The target is a thioesterase superfamily protein from Paracoccus, and the sequence used here may be a single domain of it. The binder is a nanobody of 113 residues.

Target sequence: MTDPTSRDTLEQNWQPIARPGFNELIGPIEFRDDPDGIRFRFLAEAKHRNSRGVVHGGMLMSFADTALGTTIRKGRASRVQATVQLELHFVRPAPMDGFIEMHCRIIRETRNLAFADGDILADGEIVAMARGVWKVLVSKSD

Starting nanobody sequence: QVQLQESGGGLVQPGGSLRLSCAASGTIFSSNSMGWYRQAPGKERELVASIYGDDSTDYAESVEGRFTISRDNVKNTLYLQMNSLKPEDTAMYYCRDKRTGSWGQGTQVTVSS

Structure prediction before any mutation:
């Protein structure tokens, strides 16, 4: 039986983030649970392109918000959260017609706050760096 | 790179108890958010318990009141005390360092008569 964590199996286990509305419009954004973390990607298509022929900075920001937010939600019992702050540094043009990927890290969490960052990559090179803060709403505690 | 190794799983009767351990190496342990997750065959991996950087804790509704997450910063070890075990708690249990995203290899817990 094939080990479900083998490289060939992991390449086949990308799953869409099934959220209606904005993320559906800009997606599909996909995730995969790897042994060393959750990976995210989207295929850069014509709808993502800015006037200069590369991926729009707003798309990279939306991608980062979704990826970091999903990483935080998957690690908590409460799934009610809101973005408080998100910043990106755009360091290289993100090319079209390939997958744009993100590696996400939780820097620190408390009961009501999460701090997270991650690098956005194209073909193994960093195209943007993202960092942000989320407020987590906790259901009543006993 | 963080390396995580779970232990303490096994076969136990309903109503019994187990204590899982997760030994961590290679990173600053005491400030990281850590979690226990479980995966039953054919199901998605689910969060069981979290301990945050301020040492506050959260639990999945299905285990609250029965399970307790804790850690020993001297031994760099995360624990899950599981009491009043039920057959539906049967799963492979994994620890995770949320800062790095690293997972352990898992330890099997089987609750059966």
């Amino acid at each position: 039986m094939t080990d479900p964590t083998s490289r060939d199996t992991l390449e086949q286990n990308w799953q869409p983030i099934a959220r209606p509305g904005f993320n559906e419009l800009i997606g599909p954004i996909e995730f995969r649970d790897d042994p060393d973390g959750i990976r995210f990607r989207f295929l850069a298509e014509a709808k993502h392109r800015n006037s200069r022929g590369v991926v729009h900075g707003g798309m990279l920001m939306s991608f980062a918000d979704t990826a970091l937010g999903t990483t935080i939600r998957k690690g908590r019992a409460s799934r009610v959260q809101a973005t408080v702050q998100l910043e990106l540094h755009f360091v290289r043009p993100a090319p079209m017609d390939g997958f744009i990927e993100m590696h996400c890290r939780i820097i620190r969490e408390t009961r009501n706050l999460a701090f997270a960052d991650g690098d956005i990559l194209a073909d193994g090179e960093i195209v943007a760096m993202a960092r942000g803060v989320w407020k987590v709403l906790v259901s009543k505690s006993d | 790179q963080v390396q995580l190794q779970e232990s303490g799983g096994g076969l136990v009767q309903p109503g019994g108890s187990l204590r899982l351990s997760c030994a961590a190496s290679g990173t600053i342990f005491s400030s990281n958010s850590m979690g226990w997750y479980r995966q039953a065959p054919g199901k998605e991996r689910e969060l069981v318990a979290s301990i945050y950087g301020d040492d506050s804790t959260d639990y999945a509704e299905s285990v609250e009141g029965r399970f307790t997450i804790s850690r020993d910063n001297v031994k760099n070890t995360l624990y899950l005390q599981m009491n009043s075990l039920k057959p539906e708690d049967t799963a492979m249990y994994y620890c995770r360092d949320k800062r790095t995203g690293s997972w352990g290899q898992g330890t099997q817990v089987t609750v059966s008569s």

The site on the target draws on three stretches of chain. One runs from Asp33 to Ile38, through two strands and the turn between them. Another leaves a helix at Thr71 and Ile72 and continues as a loop from Lys74 to Ser78. The third is a strand from Ile106 to Glu109, followed by the loop residues Thr110 and Arg111.

Every structure and every shift in binding described here comes from computation, not experiment. Residues are numbered sequentially along each chain, without an antibody numbering scheme. Each step makes one or more changes to the template, the best nanobody so far, and is judged against it. The first template is the starting sequence, which has no reliably predicted position on the target.

## Step 1: Position 33

S33L, in CDR1, is predicted to impair binding. A small hydroxyl side chain gives way to a larger hydrophobic one, but neither version can be placed on the target with confidence, so contacts cannot explain the difference. The starting sequence remains the template.

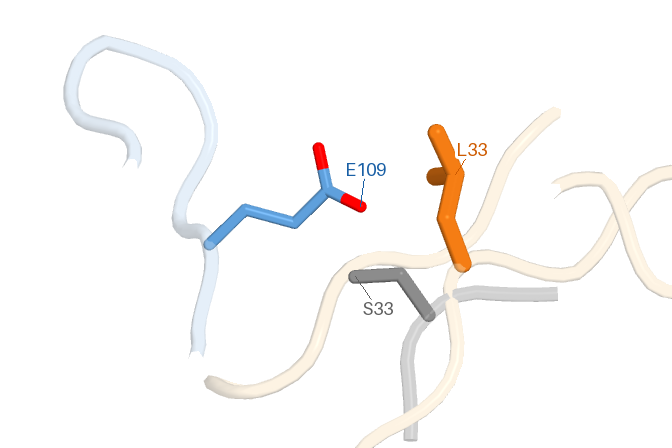
S33L near the target's Glu109, with the old side chain in gray, the new one in orange and target residues in blue. The close-ups each come from a single predicted structure, whose polar contacts are dashed; the text follows the consensus of the predictions, so the two can differ.

## Step 2: Positions 52, 53 and 58

With Y52L, G53K and D58S, all in CDR2, predicted affinity falls. The loop loses an aromatic ring and a negative charge, and gains a lysine where it had a flexible glycine. The binding mode is still uncertain, leaving no basis for singling out one change. All three are dropped.

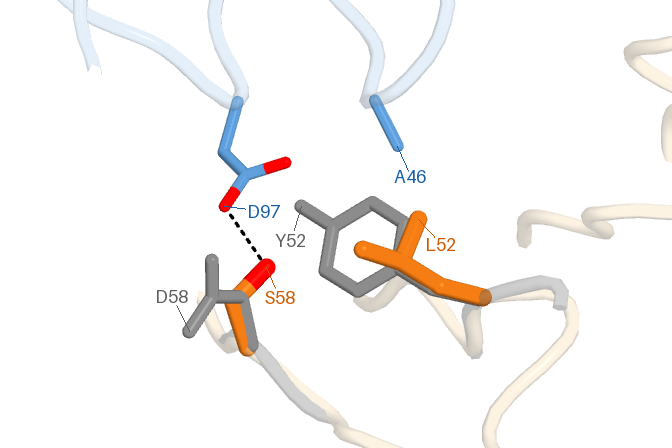
Y52L and D58S with the target's Ala46 and Asp97, the old binder overlaid on the new pose.

## Step 3: Positions 33, 52 and 100

The combination of S33T, Y52M and T100A scores below the template. It touches each CDR in turn, adding a methyl group in the first, replacing a ring with a flexible chain in the second and removing a hydroxyl in the third. Again there is no dependable model of the complex to interpret, and the template stays.

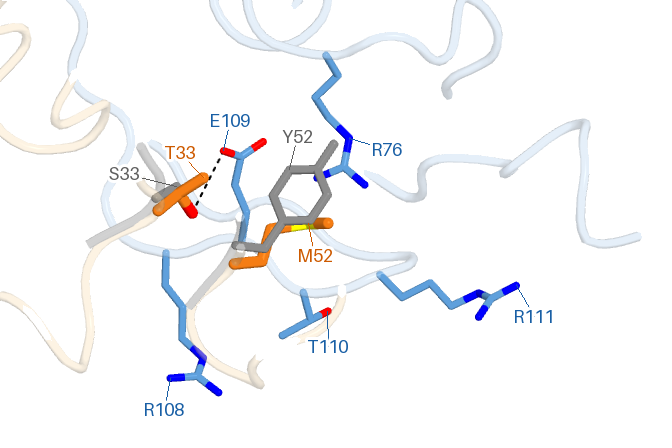
Y52M and S33T beside the target's Arg76 and the stretch from Arg108 to Arg111.

## Step 4: Positions 56, 98 and 101

S56G in CDR2, together with K98R and G101Y in CDR3, raises predicted affinity sharply. For the first time the nanobody settles into a well-defined position. Its Arg98 forms a salt bridge with the target's Glu109 and hydrogen bonds to the backbone of Ile72 and Lys74, despite lying near the positive Arg76. Its Tyr101 rests against the target's Gly37 and Ile38, while Gly56 only grazes Arg111.

Arginine keeps lysine's charge but spreads its hydrogen bond donors over a broad, flat group, which may let it link the target's helix end and strand. Tyrosine supplies a surface that glycine lacks. Both are plausible contributors, although the three changes are not tested separately. This variant becomes the template.

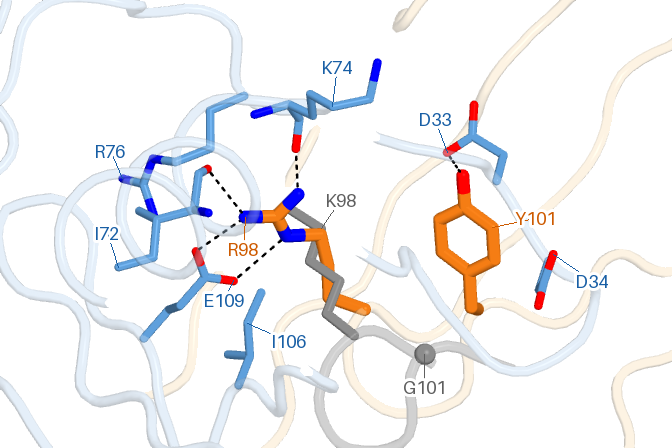
K98R and G101Y among target residues including Asp33, Ile72, Lys74, Arg76 and Glu109.

## Step 5: Positions 53, 98 and 101

G53Q, R98N and Y101M are predicted to destabilize the complex greatly. Asn98, shorter than arginine and uncharged, loses the salt bridge and the backbone hydrogen bonds, and merely brushes the target's Ile106 and Glu109. Met101 keeps contact with the target's Gly37 but not Ile38.

In CDR2, Gln53 preserves the main-chain hydrogen bond that glycine makes with the target's Glu109, and even adds contacts with that residue and Arg108. The CDR3 losses therefore seem the likelier cause, and the variant is discarded.

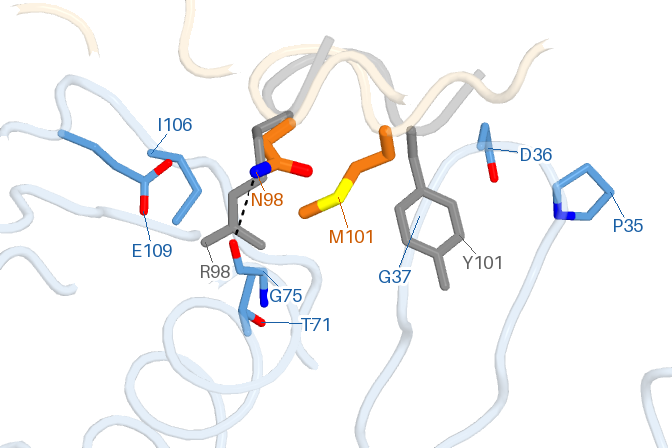
Y101M and R98N with target residues including Gly37, Ile106 and Glu109.

## Step 6: Positions 50 and 99

S50N in CDR2 and R99L in CDR3 are predicted to improve binding. The binder's Ser50 hardly reaches the target's Gly75, whereas the longer asparagine hydrogen bonds to its backbone. Arg99 makes only glancing contact with the target's Ile106 and Ile107, but leucine packs against both, as suits a hydrophobic side chain facing isoleucines.

Unchanged binder residues also engage the target: the framework's Tyr37 now meets Gly75, and Asp58 meets Ala77. Either change could be responsible for the gain, and both are carried forward.

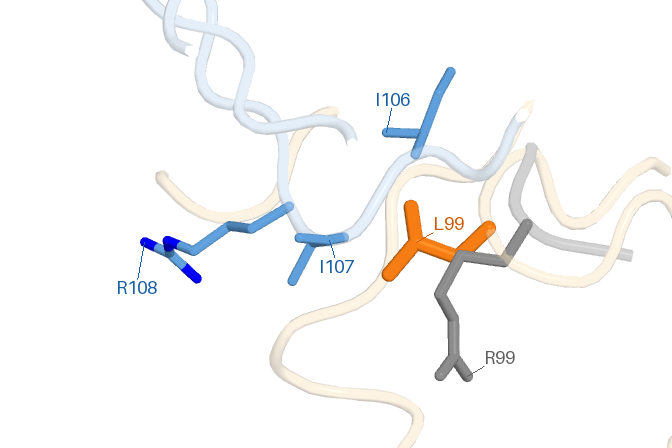
R99L beside the target's Ile106, Ile107 and Arg108.

## Step 7: Positions 52, 53 and 99

The variant carrying Y52F, G53S and L99I scores above the template. Phe52 lies against the same target residues as the tyrosine, namely Arg76, Glu109, Thr110 and Arg111, suggesting that the hydroxyl is dispensable. Ser53 retains the main-chain bond to the target's Glu109, adds a hydrogen bond to that residue's backbone, and both contacts and hydrogen bonds to Arg108.

Ile99 keeps the target's Ile106 but lets go of Ile107, and the binder's Asp58 gains a hydrogen bond to the backbone of the target's Ala77. The serine offers the clearest explanation, though it is not isolated. All three changes enter the template.

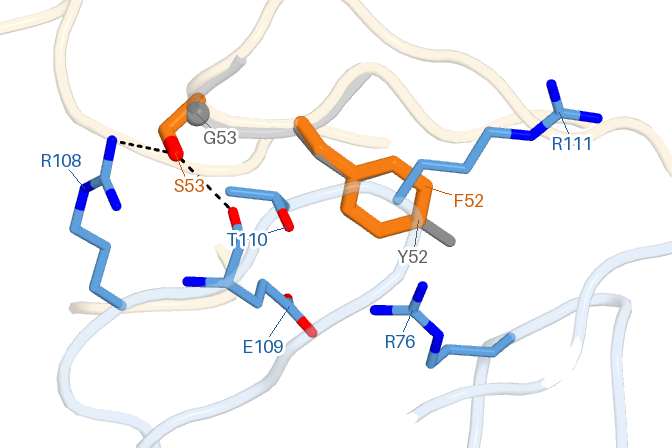
Y52F and G53S against the target's Arg76, Arg108, Glu109, Thr110 and Arg111.

## Step 8: Positions 33 and 53

Predicted affinity falls steeply with S33G and S53K. In the template, the binder's Ser33 hydrogen bonds to both the side chain and the backbone of the target's Glu109. Glycine there has no lasting contact. Lys53 still leans on the target's Arg108, but the hydrogen bonds that serine makes to Arg108 and Glu109 are gone.

The two serines appear to hold this target strand together, and removing both strips away much of that polar network. The template keeps them.

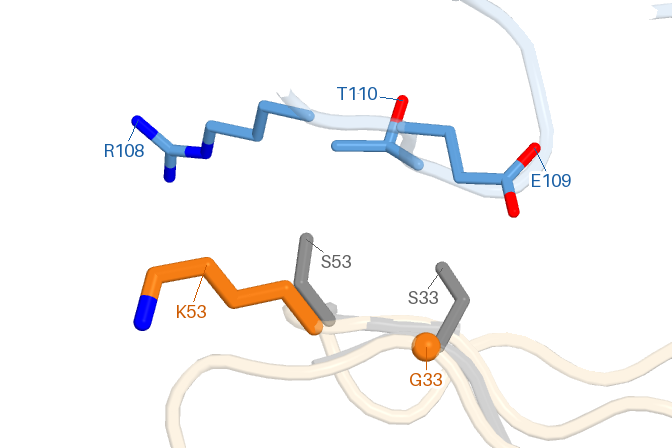
S53K and S33G near the target's Arg108, Glu109 and Thr110.

## Step 9: Positions 52, 57 and 59

F52H, T57I and Y59N, all in CDR2, are predicted to weaken binding. The smaller, more polar histidine ring still meets the target's Arg76, Thr110 and Arg111, but no longer Glu109. The binder's Arg98 also ceases to lie close to the target's Arg76, with no net benefit.

Ile57 keeps threonine's hydrogen bond to the target's Arg111, which uses the binder's main chain, and position 59 only skims the target's Ala77 in either form. Poorer packing at position 52 is thus a reasonable suspect. None of the changes is kept.

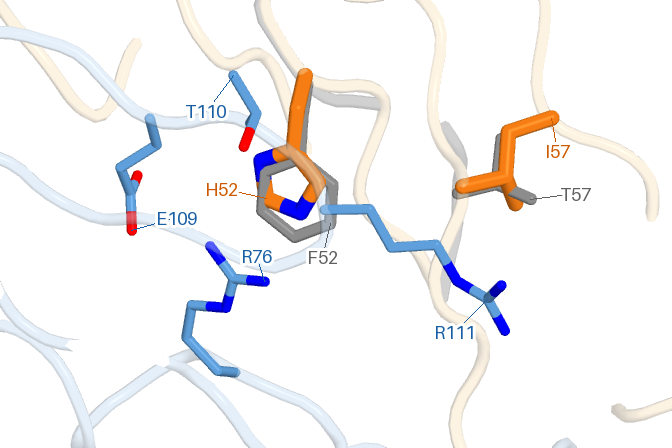
F52H and T57I with the target's Arg76, Glu109, Thr110 and Arg111.

## Step 10: Position 56

G56R, in CDR2, scores below the template. The arginine packs against the target's Arg111, which glycine scarcely reaches, so added contact does not guarantee a better prediction. A bulky side chain may crowd this spot or restrict the loop's shape, and a positive charge beside the target's arginine could add to the cost. Glycine stays.

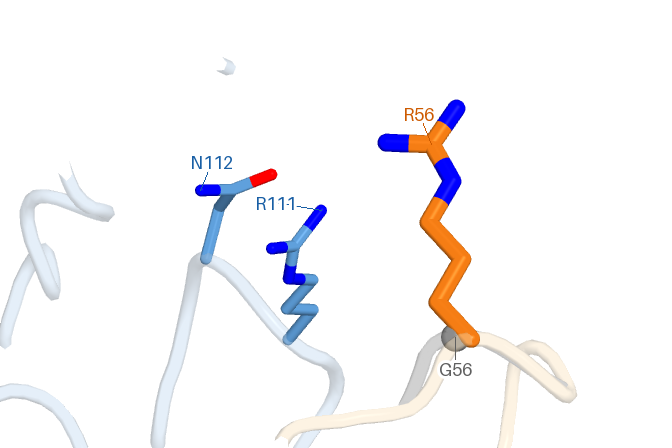
G56R beside the target's Arg111 and Asn112.

## Step 11: Positions 29, 58 and 99

F29S in CDR1, D58Y in CDR2 and I99R in CDR3 are predicted to impair binding severely. The nanobody can no longer be positioned reliably, so only the old contacts offer clues. Asp58 touches the target's Ala77 and hydrogen bonds to its backbone, a role that a large tyrosine may not fill. Ile99 covers the target's Ile106, a poor partner for a charged group.

Arginine at 99 is compatible with a defined complex in step 4, however, so it probably does not account for the whole loss. Phe29 has no stable target contact but might support its own loop. The template is unchanged.

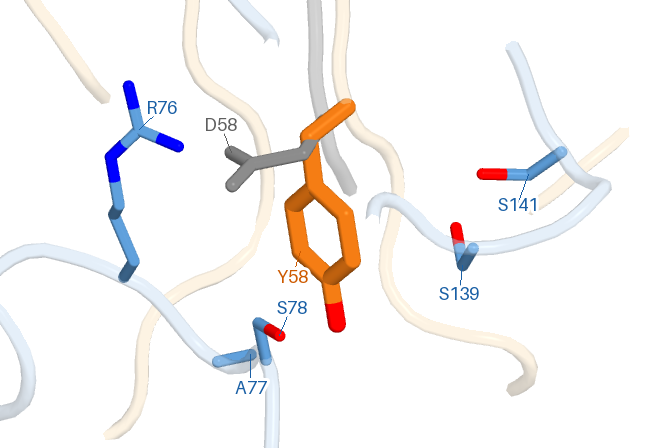
D58Y with target residues including Arg76, Ala77 and Ser78.

## Step 12: Positions 50 and 101

N50D in CDR2 and Y101P in CDR3 bring a large drop in predicted affinity. The template's Tyr101 hydrogen bonds to the target's Asp33 and lies along the turn from Pro35 to Ile38. Proline, compact and rigid, reaches only Asp36. Asp50 trades asparagine's hydrogen bond to the target's Gly75 backbone for a salt bridge with Arg76.

The effects spread. The binder's Asp58 gains a salt bridge with the target's Arg79, and its Arg98 packs against the target's Arg76. Meanwhile, the binder's Tyr37 loses a hydrogen bond to the Gly75 backbone, Leu47 loses contact with that glycine, and Ser33 loses its bond to the Glu109 backbone. The new charge pairs apparently cannot make up for the lost fit, and the variant is set aside.

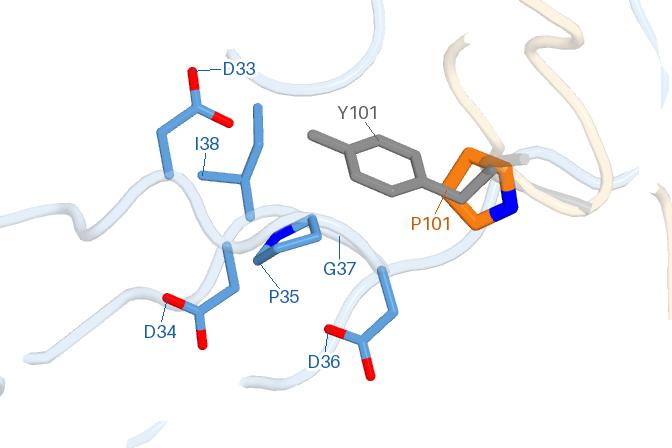
Y101P against the target stretch from Asp33 to Ile38.

## Step 13: Positions 54, 99 and 101

D54T in CDR2, with I99T and Y101W in CDR3, is predicted to destabilize the complex. The binder's Asp54 contacts the target's Thr110 and hydrogen bonds to the Arg111 backbone, while threonine only brushes Arg108 and Thr110. At position 99, the smaller, more polar threonine loosens the contact with the target's Ile106.

Trp101 covers the target's Asp36 to Ile38 and reaches Thr71, but gives up Pro35 and the hydrogen bond to Asp33. Each change sacrifices something, so the blame cannot be assigned, and none is retained.

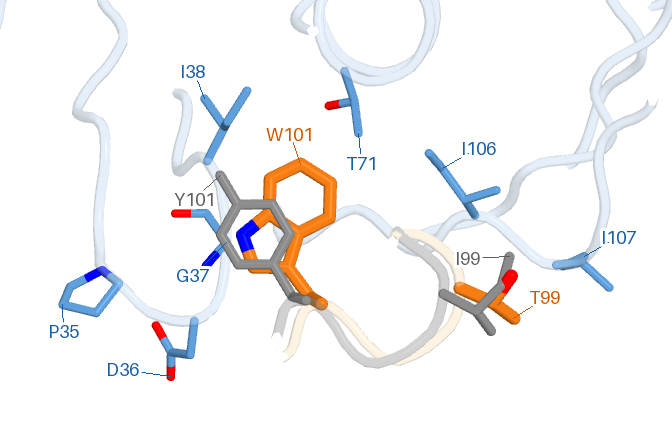
Y101W and I99T with target residues including Pro35 to Ile38, Thr71 and Ile106.

## Step 14: Positions 53, 56 and 96

Predicted affinity falls with S53K and G56L in CDR2 and R96N at the base of CDR3. Lys53 again forfeits serine's hydrogen bonds, and here puts a positive charge near the target's Arg108. Leu56 presses on the target's Arg111, as arginine does in step 10. Position 96 stays clear of the target.

The binder's Ile99 picks up contact with the target's Arg108, but Asp54 loses its hold on Thr110 and Arg111, and Ser33 its bond to the Glu109 backbone. This suggests that the larger side chains disturb the seating of CDR2. The template stands.

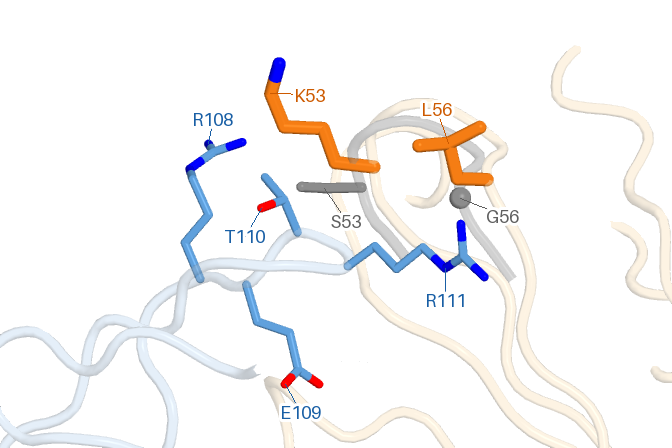
S53K and G56L along the target stretch from Arg108 to Arg111.

## Step 15: Position 96

R96L alone is predicted to improve binding. Neither arginine nor leucine makes a persistent contact with the target, so contacts do not explain the gain. Removing a positive charge may help against a site rich in basic residues, or leucine may better support CDR3. Asparagine also removes the charge in step 14, but the accompanying changes obscure its effect. Leu96 joins the template.

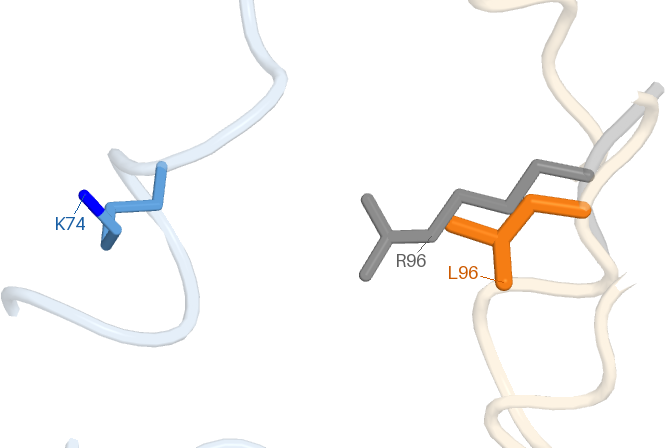
R96L shown with the target's Lys74.

## Step 16: Positions 52, 59 and 98

F52Q and Y59H in CDR2, with R98Y in CDR3, score far below the template. The model no longer yields a trustworthy binding mode. Glutamine removes the ring that lies between the target's Arg76 and its Glu109 to Arg111 stretch. Tyrosine cannot reproduce Arg98's salt bridge to the target's Glu109 and is unlikely to match its backbone hydrogen bonds. These losses probably matter more than the change at position 59, whose contact with the target is faint. The changes are rejected.

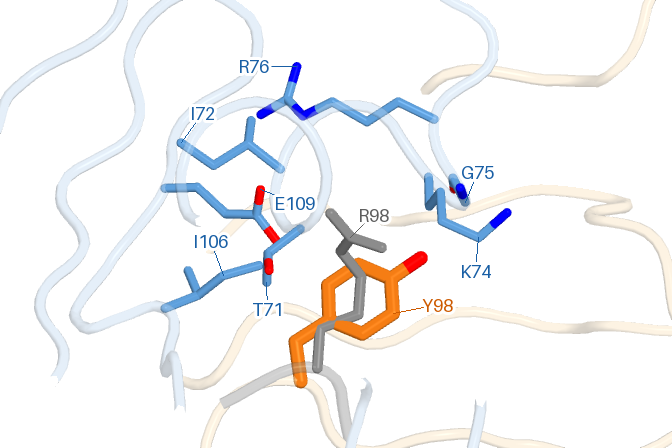
R98Y with target residues including Ile72, Lys74, Arg76 and Glu109, the variant overlaid on the earlier design's pose.

## What the target favors

The best design is the template from step 15, which carries S50N, Y52F, G53S, S56G, R96L, K98R, R99I and G101Y relative to the start. Its predicted binding is far better than that of the starting nanobody, and its interface is modelled with confidence.

Final nanobody sequence: QVQLQESGGGLVQPGGSLRLSCAASGTIFSSNSMGWYRQAPGKERELVANIFSDDGTDYAESVEGRFTISRDNVKNTLYLQMNSLKPEDTAMYYCLDRITYSWGQGTQVTVSS

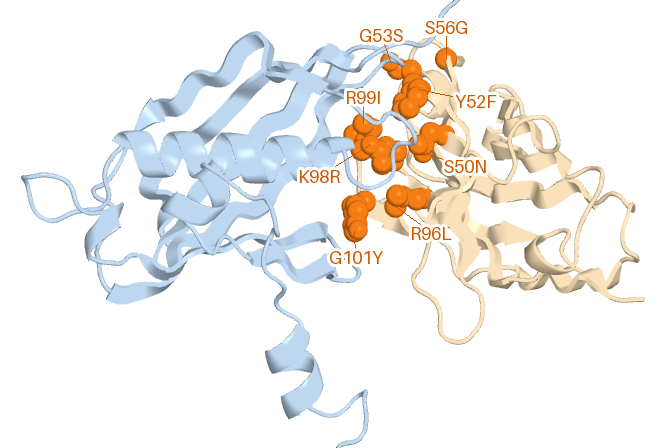
The final complex, with the target in pale blue, the binder in pale orange and side chains that differ from the start as orange spheres.

The predictions favor a binder organized around the target's Glu109. Arginine at binder position 98 pairs with it and reaches the backbone of Ile72 and Lys74, while serines at 33 and 53 supply further hydrogen bonds. An aromatic ring at 52 packs beside it, and Asp54 and the main chain at 57 extend the hold to the target's Arg111.

Around this center, the target's Gly75 to Ala77 loop is met by a neutral amide at binder position 50, aspartate at 58, and the framework's Tyr37 and Leu47. The target's Ile106 suits a branched hydrophobic residue at 99, and its Asp33 to Ile38 turn suits tyrosine at 101, which both packs and hydrogen bonds. Leucine is favored over arginine at 96, without direct contact.

The predictions argue against bulk at 56, lysine at 53, and giving up Arg98, Tyr101, Ser33 or the phenyl ring at 52. Most of these preferences rest on changes made in groups and remain inferences. Extra contacts or salt bridges are not favored when they come at the expense of hydrogen bonds to the target's backbone.